Q: What stands out where this nanobody meets its target?

A: A tryptophan, the second of an adjacent pair near the C-terminus of the target, a DUF2642 domain-containing protein from Lactobacillaceae. All structures and binding effects here are computed, not measured.

Q: These are the sequences, each numbered sequentially, without antibody numbering.

Target: MDMEQLKPIEASILQAYELNCVVQLTLSDGRQPSGLIAAVNDHQLLLNQQAGVVNQVALDDVTAIDFLAQSWWQR

Starting nanobody: QVQLQESGGGLVQAGGSLRLSCKASGISVSSLNVTWYRQAPGKERELVALITSGGFTNTVDSVKGRFTISRDNVQNTVYLEMNNLKPEDTAVYYCNAIDVRRVENYWGQGTQVTVSS

Backbone model:
Amino acid sequence: MDMEQLKPIEASILQAYELNCVVQLTLSDGRQPSGLIAAVNDHQLLLNQQAGVVNQVALDDVTAIDFLAQSWWQR
Amino acid sequence: QVQLQESGGGLVQAGGSLRLSCKASGISVSSLNVTWYRQAPGKERELVALITSGGFTNTVDSVKGRFTISRDNVQNTVYLEMNNLKPEDTAVYYCNAIDVRRVENYWGQGTQVTVSS
């Protein structure tokens, strides 16, 4: 069942997705986009952002995830 | 194949109301995360409200209590009900839909909302 084992970062991504948490991701190139994880599969995720940009992010590029307070959306 | 069509915009006096519609074709809205954005002339596009496929909703503080997002699975449409409209709500309103299974997103062409003082 090795293909079904999640890396710690992938487990956190799925948790954020399932709980509708707003996150800040740290990507391998140093970018730190913020938003709601709106969709996720085995390879990538989509992030709803406050400025209307929807990013398609490879899961392998995510090096960190920080959970943000829901009040981020209320700005 | 998937298409979104906004409607319901128009000219309204301050204090008035409009209901915007984002009608989906080619996919069920029950499978979509739908977000309303708006863009006023010379400004960046900004998120206004969202509804997830699971029914979670959120709105930004500037419209909280005035705007309500909802979904009608029979009409295959997401609505943005806008009450107590203000001139600063004047913008083109866009819906964005994310297909949660395919990890794809789609945009409508927008509908103009103009609020006169």
């Amino acid at each position: 069942m090795d293909m079904e084992q999640l890396k710690p970062i992938e487990a956190s991504i799925l948790q954020a997705y399932e709980l509708n948490c707003v996150v800040q991701l740290t990507l391998s190139d140093g970018r730190q986009p913020s938003g709601l994880i709106a969709a996720v599969n085995d390879h990538q995720l989509l992030l709803n952002q406050q400025a209307g940009v929807v990013n398609q992010v490879a899961l392998d590029d995510v090096t960190a995830i920080d959970f943000l307070a829901q009040s981020w959306w209320q700005r | 194949q998937v298409q979104l069509q906004e409607s319901g915009g128009g000219l309204v006096q301050a204090g008035g109301s409009l209901r915007l519609s984002c009608k989906a074709s080619g996919i069920s809205v029950s499978s979509l995360n739908v977000t309303w954005y708006r863009q006023a002339p010379g400004k960046e596009r900004e998120l206004v409200a969202l509804i997830t496929s699971g029914g979670f909703t959120n709105t930004v503080d500037s419209v909280k209590g005035r705007f309500t997002i909802s979904r009608d699975n029979v009409q295959n449409t997401v609505y943005l009900e806008m009450n107590n409209l203000k001139p600063e709500d004047t913008a083109v309103y866009y819906c964005n839909a994310i297909d949660v299974r395919r990890v794809e997103n789609y945009w409508g062409q927008g509908t103009q909302v103009t609020v006169s003082s």

Each round makes swaps in the best nanobody so far, the reference. Are p.Thr35Leu and p.Thr59Pro together harmful or helpful?

A: Harmful, the prediction says. In CDR1, Thr35 only grazes target Asn48, as CDR2's Thr59 does target Trp73 and Gln74. The variant cannot be placed reliably, and such faint contacts don't explain why.

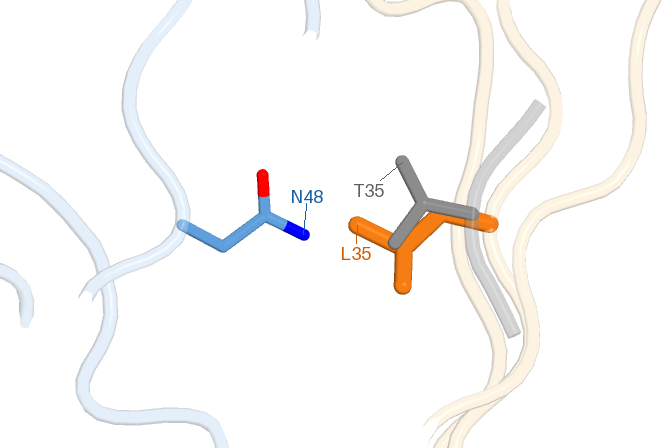
The p.Thr35Leu swap near target Asn48, with the old side chain gray, the new one orange and target residues blue. In every panel, a dashed line is a polar contact in that particular model; the text counts only contacts that most of the models share.

Q: Is binding worse or better with p.Leu50Ile, p.Gly54Arg and p.Val103Leu?

A: Far better, as modelled, so this becomes the reference. In CDR2, Gly54 has no lasting contact, whereas Arg54 lies against target Tyr17, forms a salt bridge with Glu18, and hydrogen-bonds to both their backbones and to Asn20. Ile50, also in CDR2, keeps target Trp73 and trades Leu36 for Asn48. In CDR3, Leu103 covers the same target patch as valine, Ala39 to Asn41 and Gln44 to Leu46. The binder's framework gains contacts with target Ala51 and Trp73. This round alone cannot divide the credit.

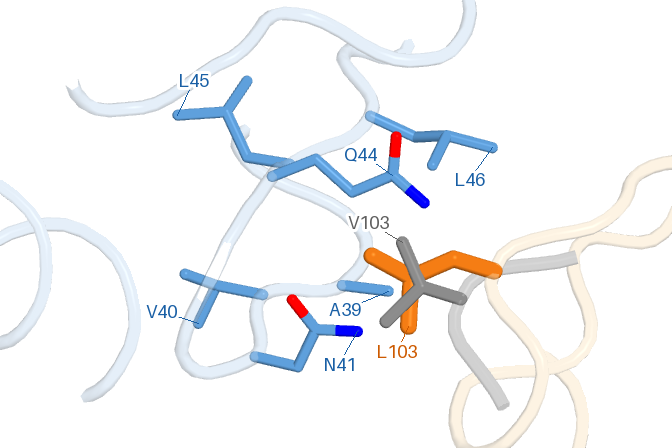
The p.Val103Leu swap beside target Ala39 to Asn41 and Gln44 to Leu46.

Q: Before I order p.Ile50Leu, p.Phe56His and p.Leu103Phe, do they hurt binding?

A: Yes, predicted binding suffers badly. Leu50 returns to target Leu36. In CDR2, Phe56 rests against target Asn20, which histidine merely brushes. Phe103 covers leucine's patch, but the binder loses hydrogen bonds to the target backbone at Glu18 and Ala51. Several small misfits may add up.

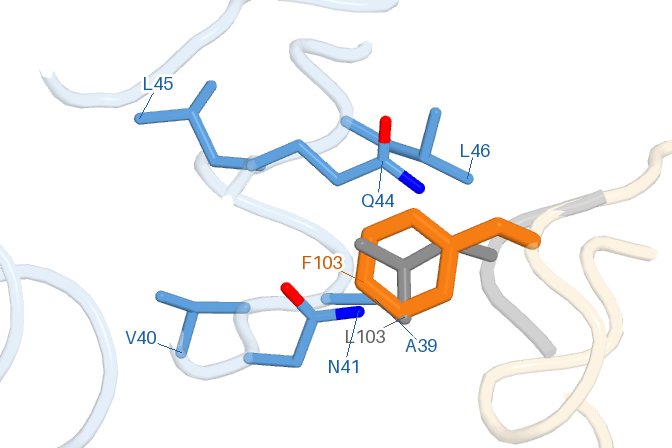
The p.Leu103Phe swap beside target Ala39 to Asn41 and Gln44 to Leu46.

Q: Are p.Thr52Phe, p.Asn96Ser and p.Leu103Arg harmful or helpful?

A: Very harmful, by the prediction. In the reference, CDR2's Thr52 skims target Asn20 and Leu36, and CDR3's Asn96 skims target Asn48 and Val53. No dependable complex emerges for the variant. Arginine may be ill-suited to the partly hydrophobic patch under Leu103.

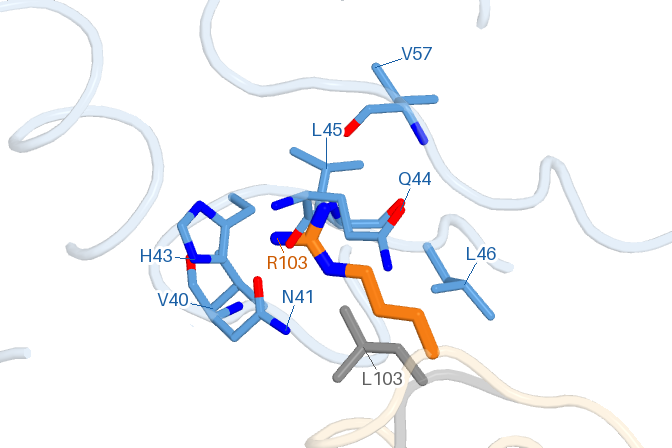
The p.Leu103Arg swap, overlaid on the earlier pose, near target Asn41, Gln44 and Leu46.

Q: Is binding worse or better with p.Asn33Phe, p.Thr35Gly and p.Arg54Asn?

A: Much worse, as computed. In the reference, CDR1's Asn33 hydrogen-bonds to the backbone of target Ala38, and Thr35 to target Asn48. The variant's position is uncertain, but phenylalanine and glycine lack polar side chains for those bonds, and Asn54 has no charge to pair with target Glu18.

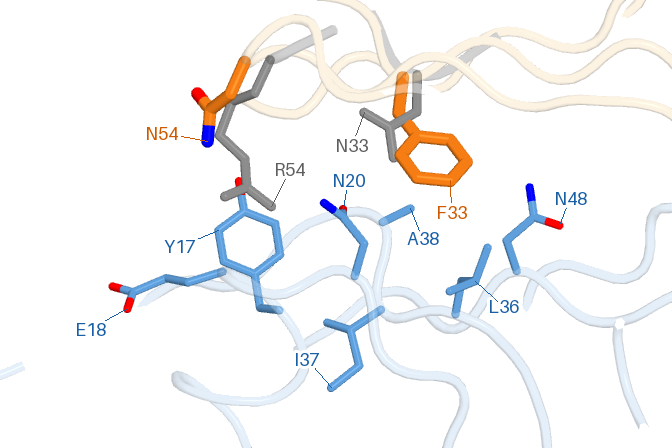
The p.Arg54Asn and p.Asn33Phe swaps near target Tyr17, Glu18, Asn20 and Ala38.

Q: Would going back with p.Leu103Val alone hurt binding?

A: Yes, predicted binding drops sharply. Valine touches the same target residues, and binder Ile50 gains target Leu36, but framework Tyr37 and Arg45 lose target Ala51. This isolates Leu103 as a real contributor in the model. Its extra reach may seat the whole nanobody better.

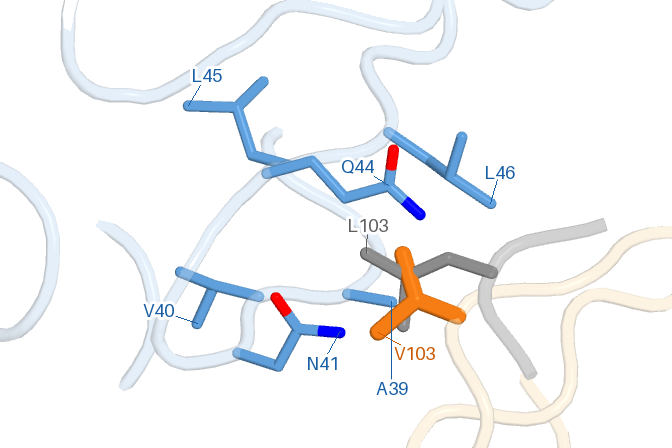
The p.Leu103Val swap beside target Ala39 to Asn41 and Gln44 to Leu46.

Q: Are p.Asn33Pro and p.Leu103Thr harmful or helpful?

A: Strongly harmful, the model suggests, and the binding mode is unresolved. Proline cannot donate Asn33's hydrogen bond to target Ala38. Threonine is short like valine and more polar, so it probably fills the patch by target Leu46 poorly.

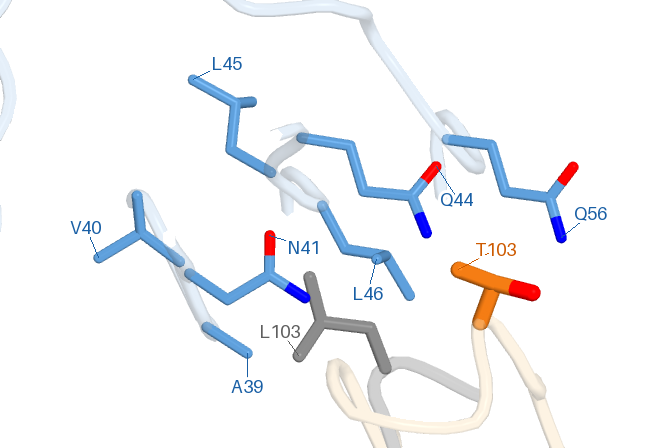
The p.Leu103Thr swap, overlaid on the earlier pose, near target Ala39, Gln44 and Leu46.

Q: Is binding worse or better with p.Phe56Ser and p.Leu103Pro?

A: Far worse in the prediction, with no trustworthy placement. Serine removes the ring lying against target Asn20. Proline lacks leucine's reach toward target Leu46 and may also distort CDR3.

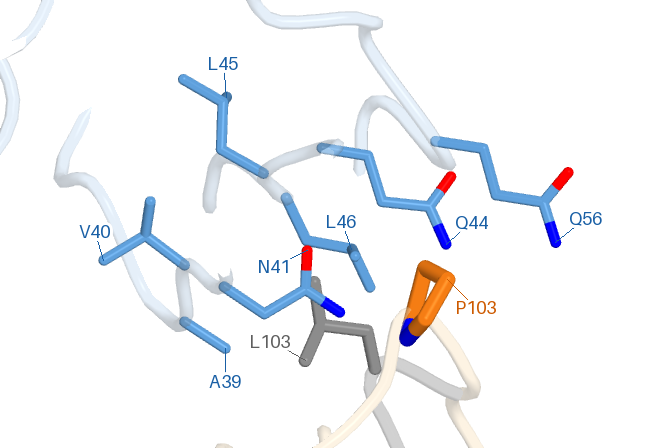
The p.Leu103Pro swap, overlaid on the earlier pose, near target Ala39, Gln44 and Leu46.

Q: Before I order p.Asn33Val, p.Arg54Lys and p.Phe56Leu, do they hurt?

A: Yes, heavily, according to the model, which finds no convincing arrangement. Val33 has no side-chain donor for target Ala38, and Leu56 no ring for target Asn20. Lysine keeps the charge, but may not match arginine's spread of hydrogen bonds across target Tyr17, Glu18 and Asn20.

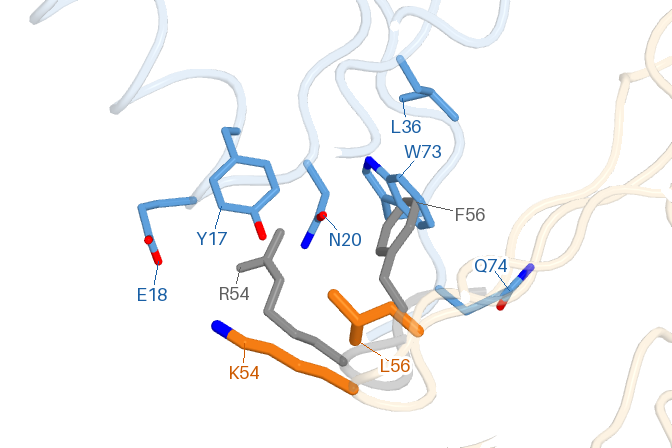
The p.Arg54Lys and p.Phe56Leu swaps near target Tyr17, Glu18, Asn20 and Leu36.

Q: Are p.Asn58Tyr, p.Ile98Met and p.Asn105Leu harmful or helpful?

A: Very harmful, as predicted. In the reference, CDR2's Asn58 leans on target Trp73. In CDR3, Ile98 meets target Ala38, Leu46 and Val53, while Asn105 touches target Val53 and hydrogen-bonds to Asn55. Leucine's side chain cannot make that bond, but without a reliable structure the cause stays open.

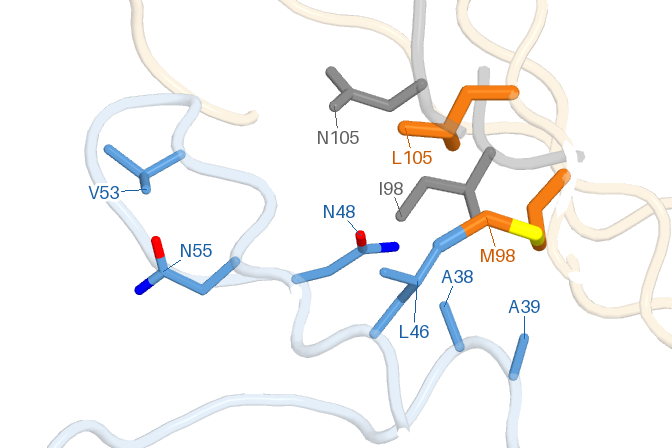
The p.Ile98Met and p.Asn105Leu swaps near target Ala38, Leu46, Val53 and Asn55.

Q: Is binding worse or better with p.Phe56Ser, p.Ile98Tyr and p.Leu103Ile?

A: Predicted to be much worse, with the docking left uncertain. Ser56 again removes the ring from target Asn20. Tyr98 may crowd target Ala38 and Leu46, and Ile103, branching near the backbone like valine, may fit leucine's patch poorly.

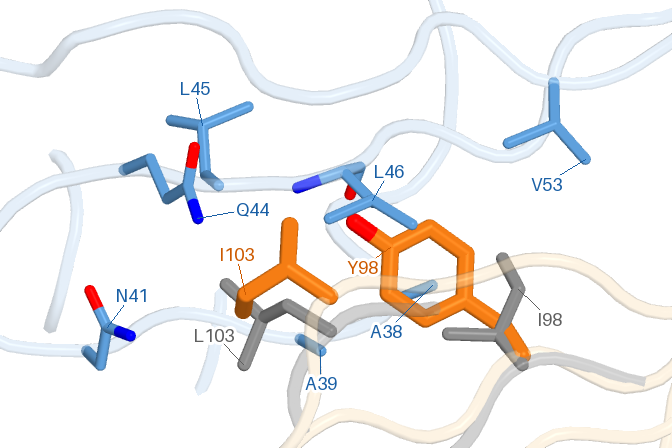
The p.Leu103Ile and p.Ile98Tyr swaps, overlaid on the earlier pose, near target Ala38, Leu46 and Val53.

Q: Would p.Thr59Leu on its own hurt binding?

A: No, it is predicted to help, and it joins the reference. Like threonine, leucine hardly reaches target Trp73, so direct contact doesn't explain the gain. Binder Phe56 picks up target Leu36 while Leu103 loses target Val40, suggesting a small repositioning.

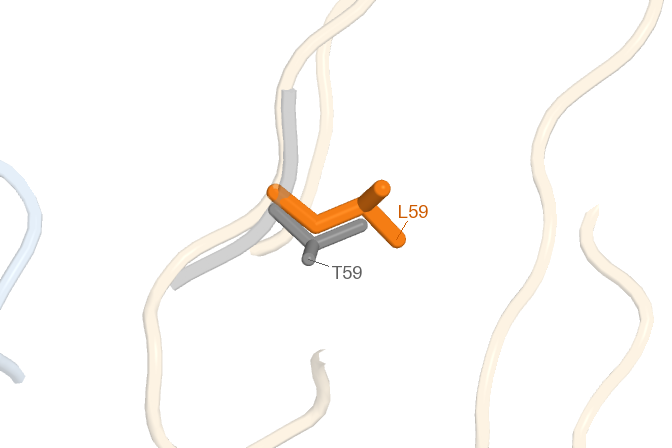
The p.Thr59Leu swap, with no target residue near enough to draw.

Q: Are p.Thr52Leu, p.Arg54Tyr and p.Asn58Met harmful or helpful?

A: Severely harmful, by the computation, which yields no credible complex. Thr52 only skirts target Leu36, and Asn58 touches target Trp73. The clearest chemical loss is Arg54's salt bridge to target Glu18, which tyrosine cannot form, though any of these swaps could contribute.

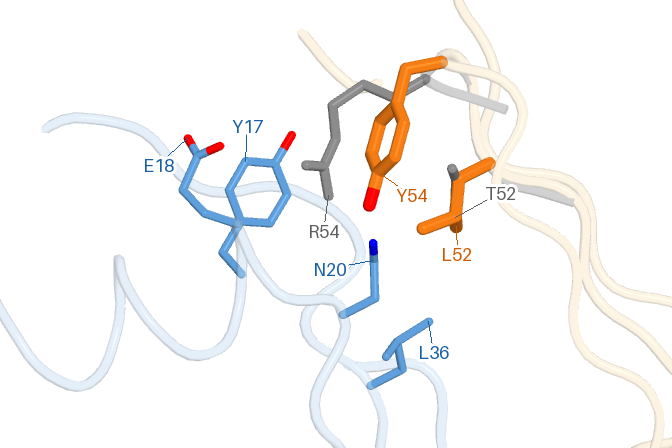
The p.Arg54Tyr and p.Thr52Leu swaps, overlaid on the earlier pose, near target Tyr17, Glu18, Asn20 and Leu36.

Q: Is binding worse or better with p.Phe56Val, p.Leu103Ile and p.Asn105Leu?

A: Far worse, as modelled, and the orientation is in doubt. Valine probably cannot span target Asn20 and Leu36 as Phe56 does. Ile103 reshapes the contact with target Leu46, and Leu105 lacks the amide that bonds to target Asn55.

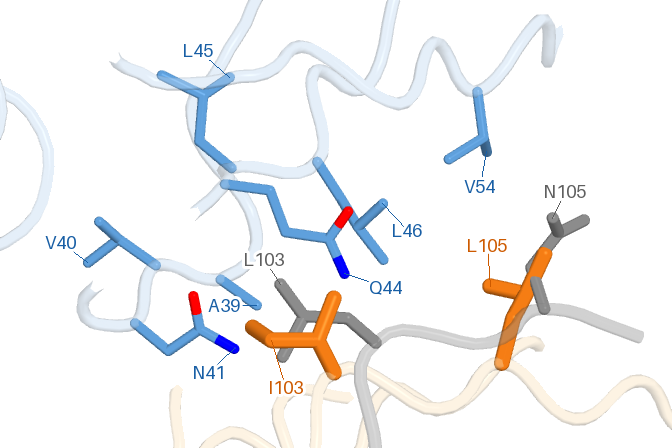
The p.Leu103Ile and p.Asn105Leu swaps near target Ala39, Leu46 and Val54.

Q: Before I order p.Asn33Val, p.Phe56Leu and p.Asn58Val, is there a cost?

A: Yes, a large predicted one. These aliphatic side chains replace the hydrogen-bond donor at target Ala38, the ring at Asn20 and Leu36, and the amide at Trp73. The variant has no secure placement to show which loss matters most.

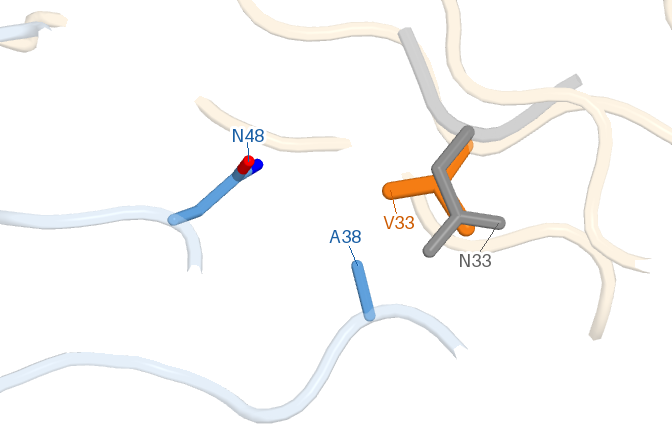
The p.Asn33Val swap near target Ala38 and Asn48.

Q: Is p.Leu103Phe alone harmful or helpful?

A: Very harmful, the prediction says. The ring covers leucine's patch and adds target Val40 and Asn41, but the backbone hydrogen bond to target Gln56 disappears. Binder Ile98 and Asn105 gain contacts, while Asn33 loses its packing against target Ala38 and Tyr37 loses target Gln50 and Gly52. With valine apparently too short, phenylalanine seems too bulky, nudging the binder out of place.

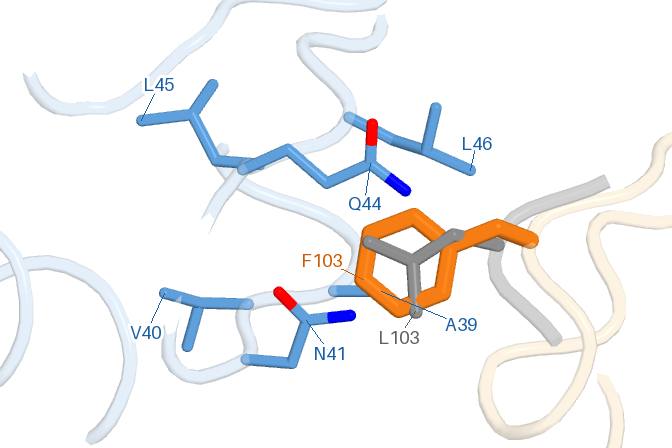
The p.Leu103Phe swap beside target Ala39 to Asn41 and Gln44 to Leu46.

Q: Is binding worse or better with p.Arg54Tyr, p.Leu59Phe and p.Leu103Asn?

A: Much worse, as computed, and the nanobody docks differently. Tyr54 meets target Phe67 instead of Tyr17, Glu18 and Asn20. Phe59 grazes target Leu19, and Asn103 sits on target Pro8, away from Leu46. Losing a charged and a hydrophobic anchor together plausibly releases the original site.

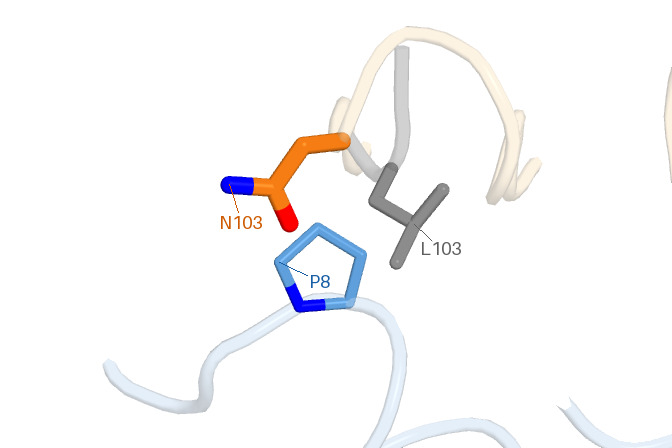
The p.Leu103Asn swap near target Pro8, with the old binder overlaid on the new pose.

Q: Before I order p.Asn33Glu and p.Leu59Thr, do they hurt binding?

A: No, they are predicted to help, making this the reference. Glu33 stays against target Ala38 but exchanges asparagine's backbone bond there for one to target Asn48, whose amide suits a carboxylate. Binder Thr35 loses its own bond to that residue, and Tyr37 shifts its hydrogen bonding to the backbone of target Ala51. Thr59 remains marginal at target Trp73. Restoring it leaves Glu33 as the only difference from the round-two design, so the gain points to glutamate.

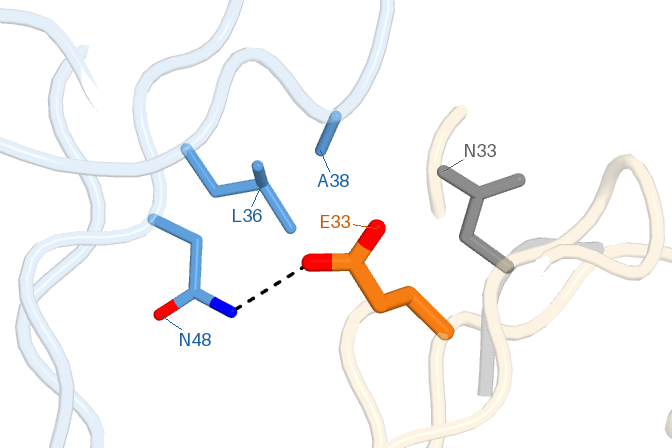
The p.Asn33Glu swap near target Leu36, Ala38 and Asn48.

Q: Which design is best overall?

A: That one, carrying p.Asn33Glu, p.Leu50Ile, p.Gly54Arg and p.Val103Leu. It is predicted to bind far better than the start, with a confidently modelled interface.

Final nanobody: QVQLQESGGGLVQAGGSLRLSCKASGISVSSLEVTWYRQAPGKERELVAIITSRGFTNTVDSVKGRFTISRDNVQNTVYLEMNNLKPEDTAVYYCNAIDVRRLENYWGQGTQVTVSS

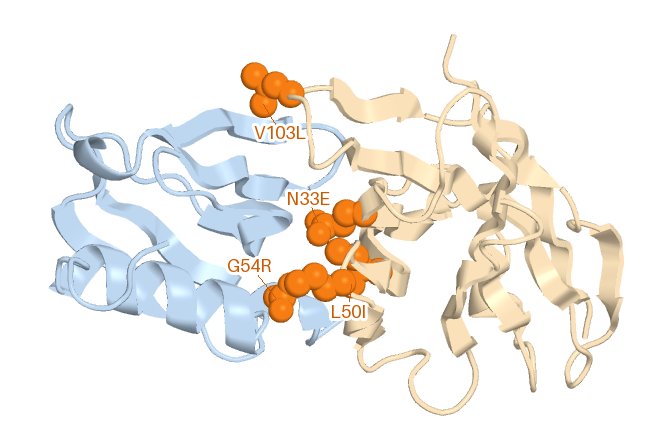
The whole final complex, target pale blue and binder pale orange, with side chains that differ from the start as orange spheres.

Q: What does this target want from a binder?

A: The predictions favor a mid-sized hydrophobic side chain at binder position 103, specifically leucine, against target Leu46 and Gln56. At 33 they favor glutamate, accepting a hydrogen bond from target Asn48. Arginine at 54, bonding to target Tyr17 and Asn20, and phenylalanine at 56, against that same asparagine, also look worth keeping, though neither changes in isolation.

Binder Leu47, Ile50, Asn58 and Val60 surround target Trp73 with mostly nonpolar contacts. Binder Tyr37 and Trp107 set aromatic rings against the target loop at Ala51, while hydrophobic Ile98 and polar Asn105 meet the strand at target Val54.

The predictions argue most firmly against valine or phenylalanine at 103. With the blame shared among swaps, they also discourage nonpolar residues at 33, prolines in these loops, and replacing Arg54 or Phe56. Throughout, they favor a side chain's fit over the number of residues it touches.